The target is a cupin type-2 domain-containing protein from Pseudomonadota.

Target sequence: MPFFKLDEIPGAVVAPGHSTAYGPTITGDELEIGWYTEPKGTGAKAHHHKSEQMMLVVSGRLRMRIADETREIGPGEVALILSDQEHEQIALEEGTRFVSFKTSTGQVPDGE

Starting nanobody, numbered sequentially along the chain: QVQLVESGGGLVQSGDSLRLSCTASGRSIEYMILGWYRQAPGKRRELVADINPIGITNYADSVKGRFTISRDNTKDTVYLQMNSLKPEDTAVYYCNAYDFEASEDYWGKGTQVTVSS

In silico complex, binder last:
């Protein structure tokens, strides 16, 4: 069945131990999509992975560092994280939600 | 700055239980990832367990079902309940706190746990 309702899929913590991002993930052969909430004042520790990633903020606000660049991004704004780029984030507002797109190949555990 | 002080280590026999505590000072732990790591002589420091700000836990395979991490944010304290201890659990146990705002890890000085056969 190739059709999904993200709000009907049970969520999980994405990377226990270094992230508080929580929500459902769907993984295909080439791509992965995640629909995540990030509690205010928490986020993801600095890490990197082979997978390329895009993050689209849907509500709230994230502070993101990618390599040596830091920006706050809000609804409708996108962060592109290339393969092996170090990145970290923190949610600045309650109700922060984002969509995460990752490639499914080349995924390895972070070096942190 | 956050300072972490562990307590509760000691010498016990195989099959015994111990409870480690780690108390933070300086800033509230409410929004931090808290964890316990251990290091045996000649070995790398390894994660034992951690718990995030919303209470989700993660355990090393070697301790699942025997160890339980918990937190009490009102006391700025994280606990490790260690049941069914084995000689291979012998190590220095370190408390860790990760602060997302500062992007920093804080470490305690460690507490020795020794499990005799």
């Amino acid at each position: 069945m190739p059709f999904f309702k993200l709000d009907e899929i049970p969520g999980a913590v994405v990377a226990p131990g270094h992230s508080t991002a929580y929500g459902p993930t769907i993984t295909g052969d080439e791509l992965e999509i995640g629909w995540y909430t990030e509690p205010k004042g928490t986020g993801a520790k600095a890490h990197h992975h082979k997978s390329e990633q895009m993050m689209l903020v849907v509500s709230g606000r994230l502070r993101m560092r990618i390599a040596d660049e830091t920006r706050e991004i809000g609804p409708g704004e996108v962060a592109l994280i290339l393969s092996d780029q170090e990145h970290e984030q923190i949610a600045l507002e309650e109700g922060t939600r984002f969509v995460s797109f990752k490639t499914s190949t080349g995924q390895v555990p972070d070096g942190e | 700055q956050v300072q972490l002080v562990e307590s509760g280590g000691g010498l016990v026999q195989s099959g015994d239980s111990l409870r480690l505590s780690c108390t933070a000072s300086g800033r509230s732990i409410e929004y931090m990832i808290l964890g316990w790591y251990r290091q045996a002589p000649g070995k790398r420091r390894e994660l034992v367990a951690d718990i995030n700000p919303i209470g989700i836990t993660n355990y090393a395979d070697s301790v699942k079902g025997r160890f339980t991490i918990s937190r009490d944010n009102t006391k700025d304290t994280v606990y490790l309940q260690m049941n069914s201890l084995k000689p291979e659990d012998t190590a220095v146990y370190y408390c860790n706190a990760y602060d997302f705002e500062a992007s920093e890890d804080y470490w305690g000085k460690g507490t020795q746990v020794t499990v005799s056969s």

All structures and changes in binding described here come from computation, not measurement.

Q: The first mutant combines p.Ile33Leu in the binder's CDR1, p.Asn52Arg and p.Pro53Arg in CDR2, and p.Tyr98His in CDR3. On the target, Ile33 touches His18, Asn52 meets Thr20, Pro53 meets Thr20 and Thr42, and Tyr98 lies against Lys45. Is this mutant predicted to strengthen or weaken binding?

A: It is predicted to weaken it, and no reliable placement emerges. Two long, charged arginines may crowd the target's Thr20, but no single replacement can be blamed.

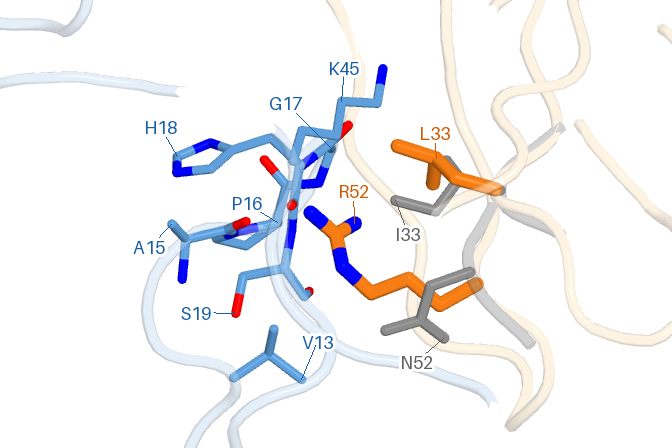
p.Asn52Arg and p.Ile33Leu, overlaid on the earlier pose near the target's Gly17 and His18, with old side chains gray, new ones orange and target residues blue. In every panel, a dashed line is a polar contact in that particular model; the discussion ignores those that don't recur across predictions.

Q: In CDR2, Ile54 rests on the target's Pro39. Is p.Ile54Val expected to bind more strongly or more weakly than the starting design?

A: Neither; predicted binding is equivalent. Valine, one carbon shorter, only grazes Pro39, suggesting that a snug fit here adds little. Ile54 stays.

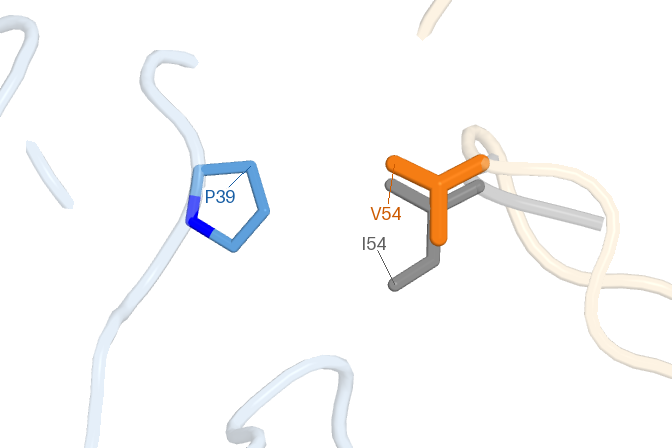
p.Ile54Val beside the target's Pro39.

Q: Tyr31 in CDR1 touches the target's Gly41 and Thr42, Ile54 meets Pro39, Tyr98 meets Lys45, and Ser103 in CDR3 hydrogen-bonds to Glu88. What do p.Tyr31Ile, p.Ile54Met, p.Tyr98Leu and p.Ser103Trp together do to the modelled strength of the complex?

A: They weaken it, leaving the binder's position uncertain. Trading a small hydrogen-bond donor for bulky tryptophan could be costly, as could losing two aromatic rings, but the effects cannot be separated.

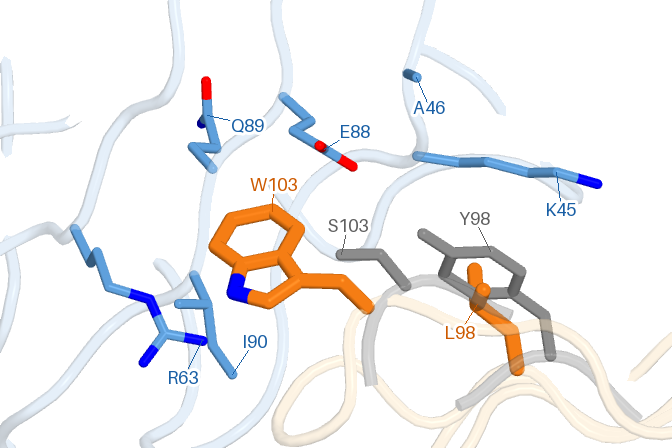
p.Ser103Trp and p.Tyr98Leu near the target's Lys45, Arg63 and Glu88.

Q: Ile56 in CDR2 contacts the target's Val13. Is p.Ile56Phe predicted to strengthen or weaken binding?

A: It is predicted to strengthen it. Phenylalanine keeps the Val13 contact, and its broader ring may cover this hydrophobic side chain more fully. This mutant becomes the best design so far.

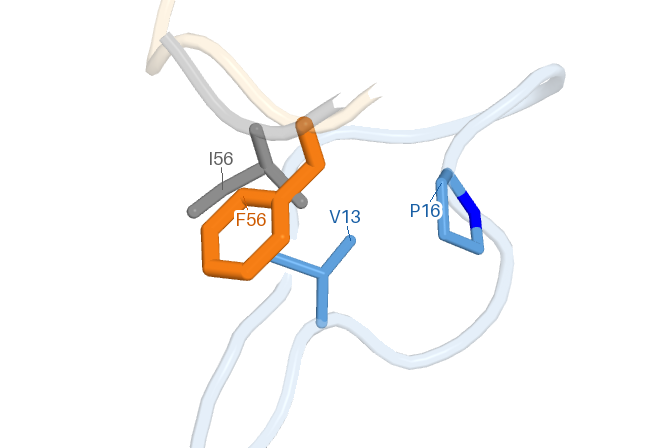
p.Ile56Phe with the target's Val13 and Pro16.

Q: Tyr31 now touches the target's Thr42, and Ile54 skims Val13, Thr20, Tyr22 and Pro39. Tyr98 lies against the target's Lys45, which Asp105 in CDR3 just reaches. With p.Tyr31Gln, p.Ile54Asp, p.Tyr98Leu and p.Asp105Glu, is the predicted binder stronger or weaker than the best design so far?

A: Much weaker, with no trustworthy arrangement of the complex. Aspartate at 54 would bring charge to a largely nonpolar patch, and both tyrosine rings disappear; any of these changes might contribute.

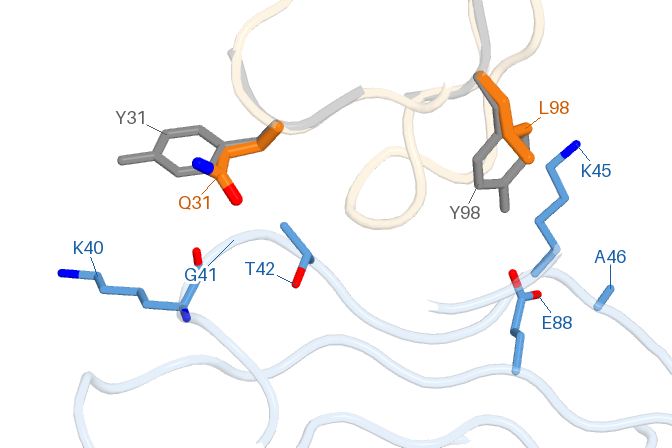
p.Tyr98Leu and p.Tyr31Gln, overlaid on the earlier pose near the target's Thr42 and Lys45.

Q: Asn52 brushes the target's Val13, Pro16, Ser19 and Thr20. What does p.Asn52Asp do to the computed strength of the complex?

A: Nothing notable. Aspartate settles against Thr20, and its close resemblance to asparagine in shape probably explains the tolerance. Asn52 is retained.

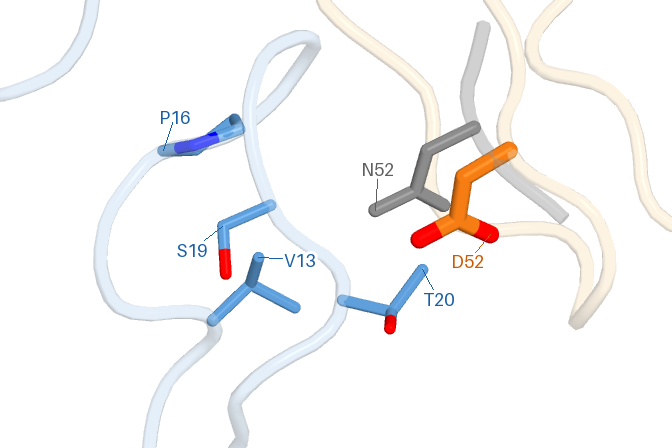
p.Asn52Asp among the target's Val13, Pro16, Ser19 and Thr20.

Q: Starting from the same lightly engaged Asn52, is p.Asn52Pro predicted to strengthen or weaken binding?

A: It is predicted to weaken it. Proline only grazes the target's Thr20, while Tyr31 loses the target's Thr42 and Ile33 loses His18. The rigid ring may shift the binder in a way that costs these CDR1 contacts.

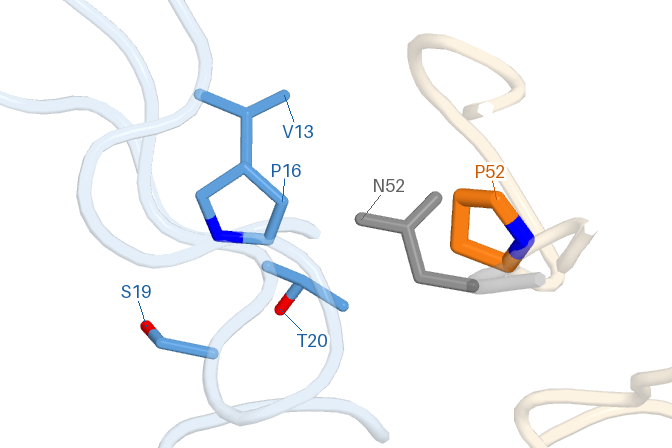
p.Asn52Pro among the target's Val13, Pro16, Ser19 and Thr20.

Q: Ser103 hydrogen-bonds to the target's Glu88. Is p.Ser103Asn expected to give a stronger or a weaker binder than the best design so far?

A: A weaker one is predicted, and it cannot be placed with confidence. Asparagine can also donate hydrogen bonds, so the site may depend on serine's small size and short reach.

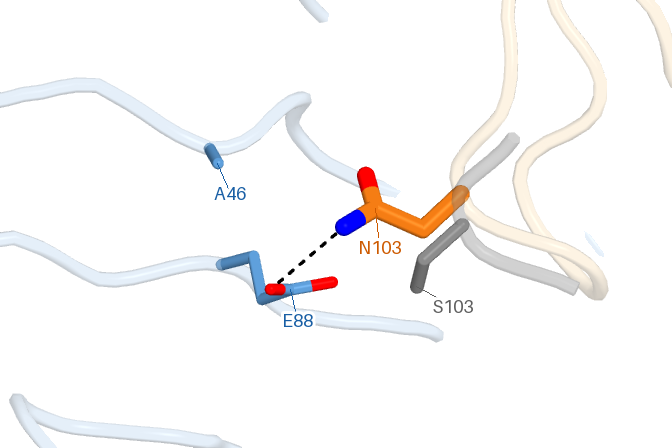
p.Ser103Asn near the target's Ala46 and Glu88.

Q: Ile33 touches the target's His18, Phe56 meets Val13, and Asn58 in CDR2 skims Pro16, while Asn96 in CDR3 has no lasting target contact. What do p.Ile33Leu, p.Phe56Ile, p.Asn58Val and p.Asn96Thr do to the predicted strength of the complex?

A: They strengthen it. Leu33 meets the target's Thr20, the restored Ile56 meets Tyr22, and Val58 covers Val13 and Pro16; Thr96 still has no steady partner. Framework Leu47 also reaches the target's Pro16, and Asp50 in CDR2 hydrogen-bonds to the Gly17 backbone, although Tyr31 loses Thr42 and Pro53 loses Thr20.

A closer, more hydrophobic fit along the target's Val13 to Gly17 loop may explain the gain, but the credit belongs to the group. All four replacements carry forward in the best design so far.

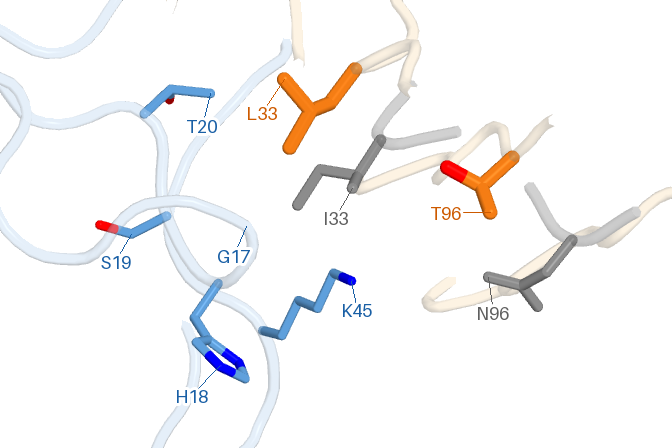
p.Ile33Leu and p.Asn96Thr with the target's Gly17, His18, Thr20 and Lys45.

Q: Asn52 now skims the target's Thr20 and Pro39. In CDR3, Tyr98 meets the target's Lys45, Glu101 forms a salt bridge with Arg63 and touches Ile90, and Ser103 bonds to Glu88. Are p.Asn52Gly, p.Tyr98Phe, p.Glu101Tyr and p.Ser103Arg together predicted to strengthen or weaken binding?

A: They are predicted to weaken it. Gly52 has no steady contact, while Phe98 keeps the target's Lys45. Tyr101 touches the target's Gly41 and Ile90 and makes a backbone hydrogen bond to Arg63, but the salt bridge is gone. Arg103 pairs with the target's Glu88, yet sits near its like-charged Arg65. Removing an acid and adding a base beside two arginines plausibly hurts, though neither change is tested alone.

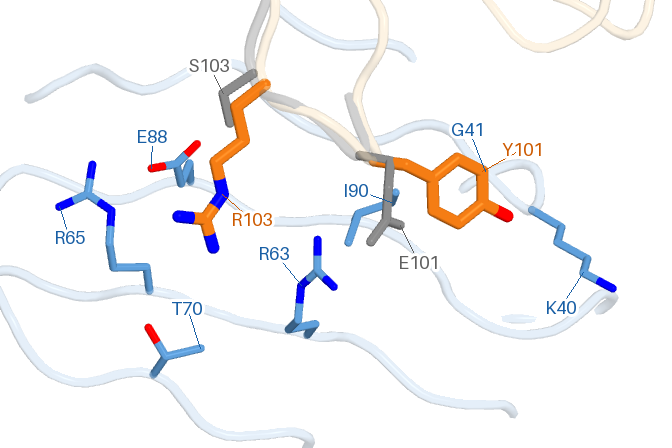
p.Glu101Tyr and p.Ser103Arg near the target's Arg63, Arg65, Glu88 and Ile90.

Q: Leu33 rests against the target's Thr20. Is p.Leu33Phe predicted to be a stronger or a weaker binder than the best design so far?

A: A far weaker one, in the prediction. The ring touches the target's Gly17, His18, Ser19, Thr20 and Lys45, and the binder's Tyr31 and Asn52 gain contacts too. However, Leu47 loses the target's Pro16, Asp50 its bond to Gly17, and Ile56 its contact with Tyr22. The ring seems to act as a wedge, displacing interactions worth more than those it adds.

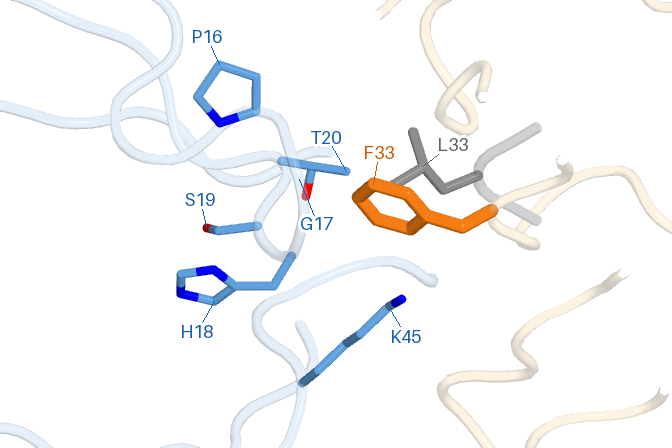
p.Leu33Phe beside the target's Pro16 to Thr20 stretch and Lys45.

Q: Asp105 makes only glancing contact with the target's Lys45. What does p.Asp105Thr do to the modelled strength of the complex?

A: It weakens it. Threonine has no persistent target contact. Opposite charges attract even without close packing, so aspartate may contribute more than its light touch suggests.

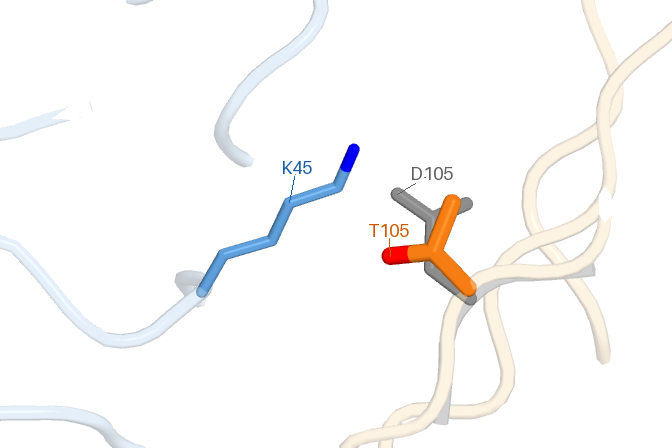
p.Asp105Thr near the target's Lys45.

Q: Asp50 hydrogen-bonds to the backbone of the target's Gly17. Is p.Asp50Lys predicted to strengthen or weaken binding?

A: It is predicted to weaken it. Lysine also bonds to that backbone and presses against Gly17, and Tyr31 regains the target's Thr42. But Leu33 slides from the target's Thr20 to Gly17 and His18, Leu47 loses Pro16, and Ile54 loses Pro39. The longer, oppositely charged side chain apparently unseats the surrounding packing.

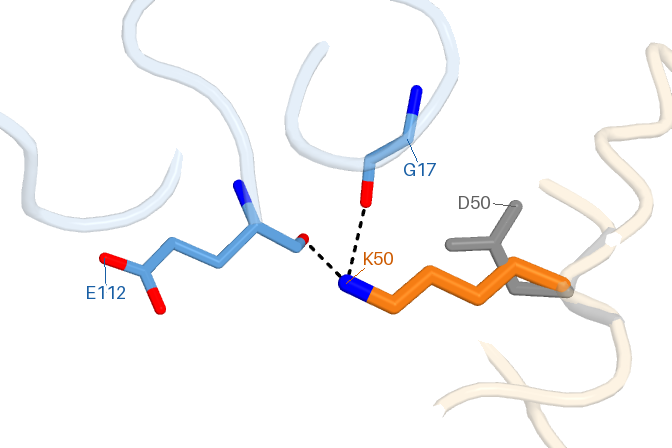
p.Asp50Lys with the target's Gly17 and Glu112, the old binder overlaid on the new pose.

Q: In the design carrying Leu33, Ile56, Val58 and Thr96, Asn52 lightly contacts the target's Thr20 and Pro39. Is p.Asn52Pro expected to make this a stronger or a weaker binder?

A: A stronger one is predicted, and it becomes the best design so far. Proline only brushes the target's Thr20, but Ile56 gains Val13. The ring may hold CDR2 in a shape suited to this arrangement. The same replacement was unfavorable earlier, so its effect appears to depend on the surrounding residues.

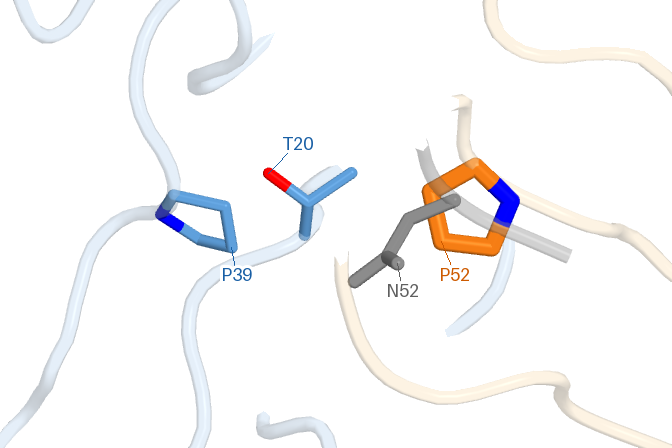
p.Asn52Pro near the target's Thr20 and Pro39.

Q: Ile54 meets the target's Pro39, Val58 covers Val13 and Pro16, and Tyr98 touches Lys45; Ala102 in CDR3 has no regular partner. What do p.Ile54Val, p.Val58Asn, p.Tyr98Phe and p.Ala102Val do to the computed strength of the complex?

A: They weaken it greatly. Val54 merely grazes the target's Pro39, Asn58 and Phe98 keep their predecessors' partners, and Val102 finds none. Pro52 moves closer to the target's Thr20, and Glu101 adds a backbone hydrogen bond to Arg63. Polar asparagine may suit the hydrophobic patch less well than valine, but the contacts do not explain so large a drop.

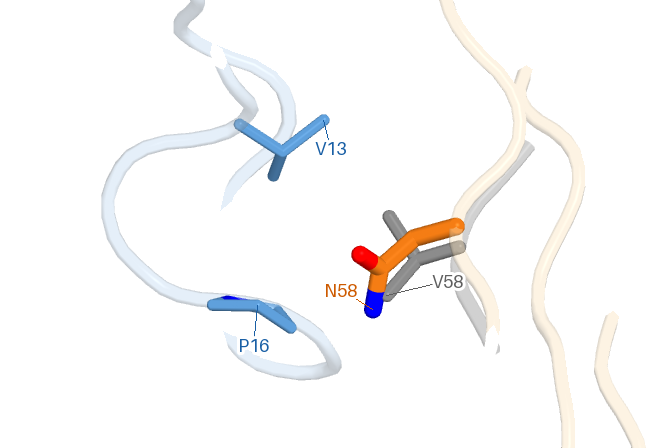
p.Val58Asn against the target's Val13 and Pro16.

Q: Pro52 sits in light contact with the target's Thr20. Is p.Pro52Arg predicted to strengthen or weaken binding?

A: It is predicted to weaken it sharply. Arginine lies against the target's Val13 and Thr20 and hydrogen-bonds to the Ser19 backbone. Leu33 gains the target's Gly17, but Ile56 loses Val13. A long, charged side chain probably intrudes on the hydrophobic packing while giving up proline's restraint. Pro52 stays.

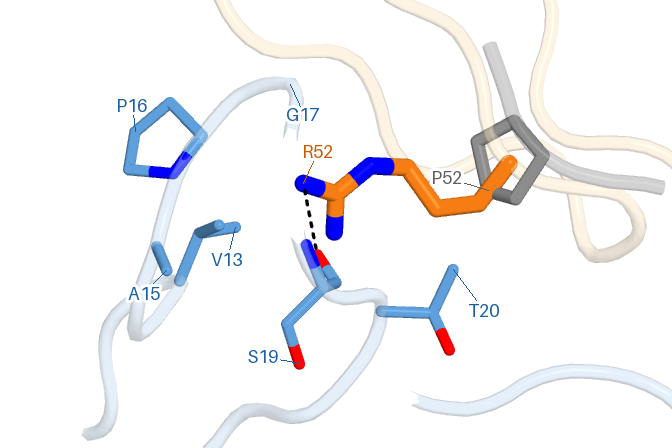
p.Pro52Arg among the target's Val13, Pro16, Ser19 and Thr20.

The best design overall carries p.Ile33Leu, p.Asn52Pro, p.Asn58Val and p.Asn96Thr. It is predicted to bind far better than the starting nanobody, with a confidently modelled interface.

Final sequence: QVQLVESGGGLVQSGDSLRLSCTASGRSIEYMLLGWYRQAPGKRRELVADIPPIGITVYADSVKGRFTISRDNTKDTVYLQMNSLKPEDTAVYYCTAYDFEASEDYWGKGTQVTVSS

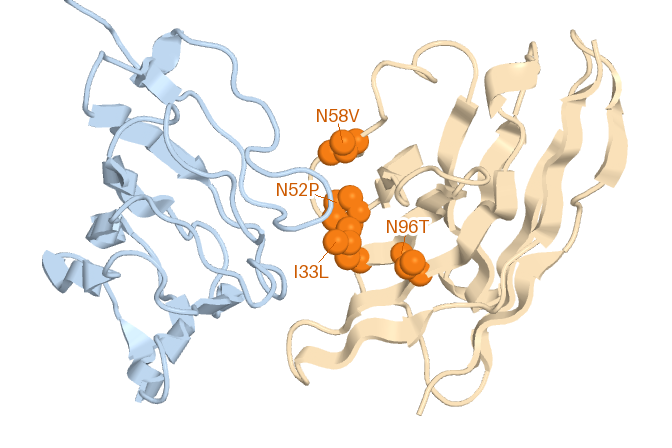
The final complex, with the target pale blue, the binder pale orange and side chains that differ from the start as orange spheres.

For this target, the predictions favor moderately sized hydrophobic side chains against the exposed loops. The binder's Leu47, Ile56 and Val58 cover the target's Val13, Pro16 and Tyr22, while Leu33 meets Thr20, Pro53 meets Thr42 and Ile54 meets Pro39. Proline at 52 helps with these neighbors in place. In CDR3, aromatic Tyr98 lies against the target's Lys45, and Phe100, never varied, spans Thr20, Thr42 to Ala44 and Ile90.

The favored polar residues are the binder's Asp50 at the target's Gly17 backbone, Glu101 at Arg63, a small Ser103 at Glu88, and Asp105 near Lys45. The predictions argue against phenylalanine at 33, lysine at 50, arginine at 52, larger side chains at 103 and loss of the acid at 105. Extra contacts are a poor trade when they displace the binder from the target's Val13 to Gly17 loop.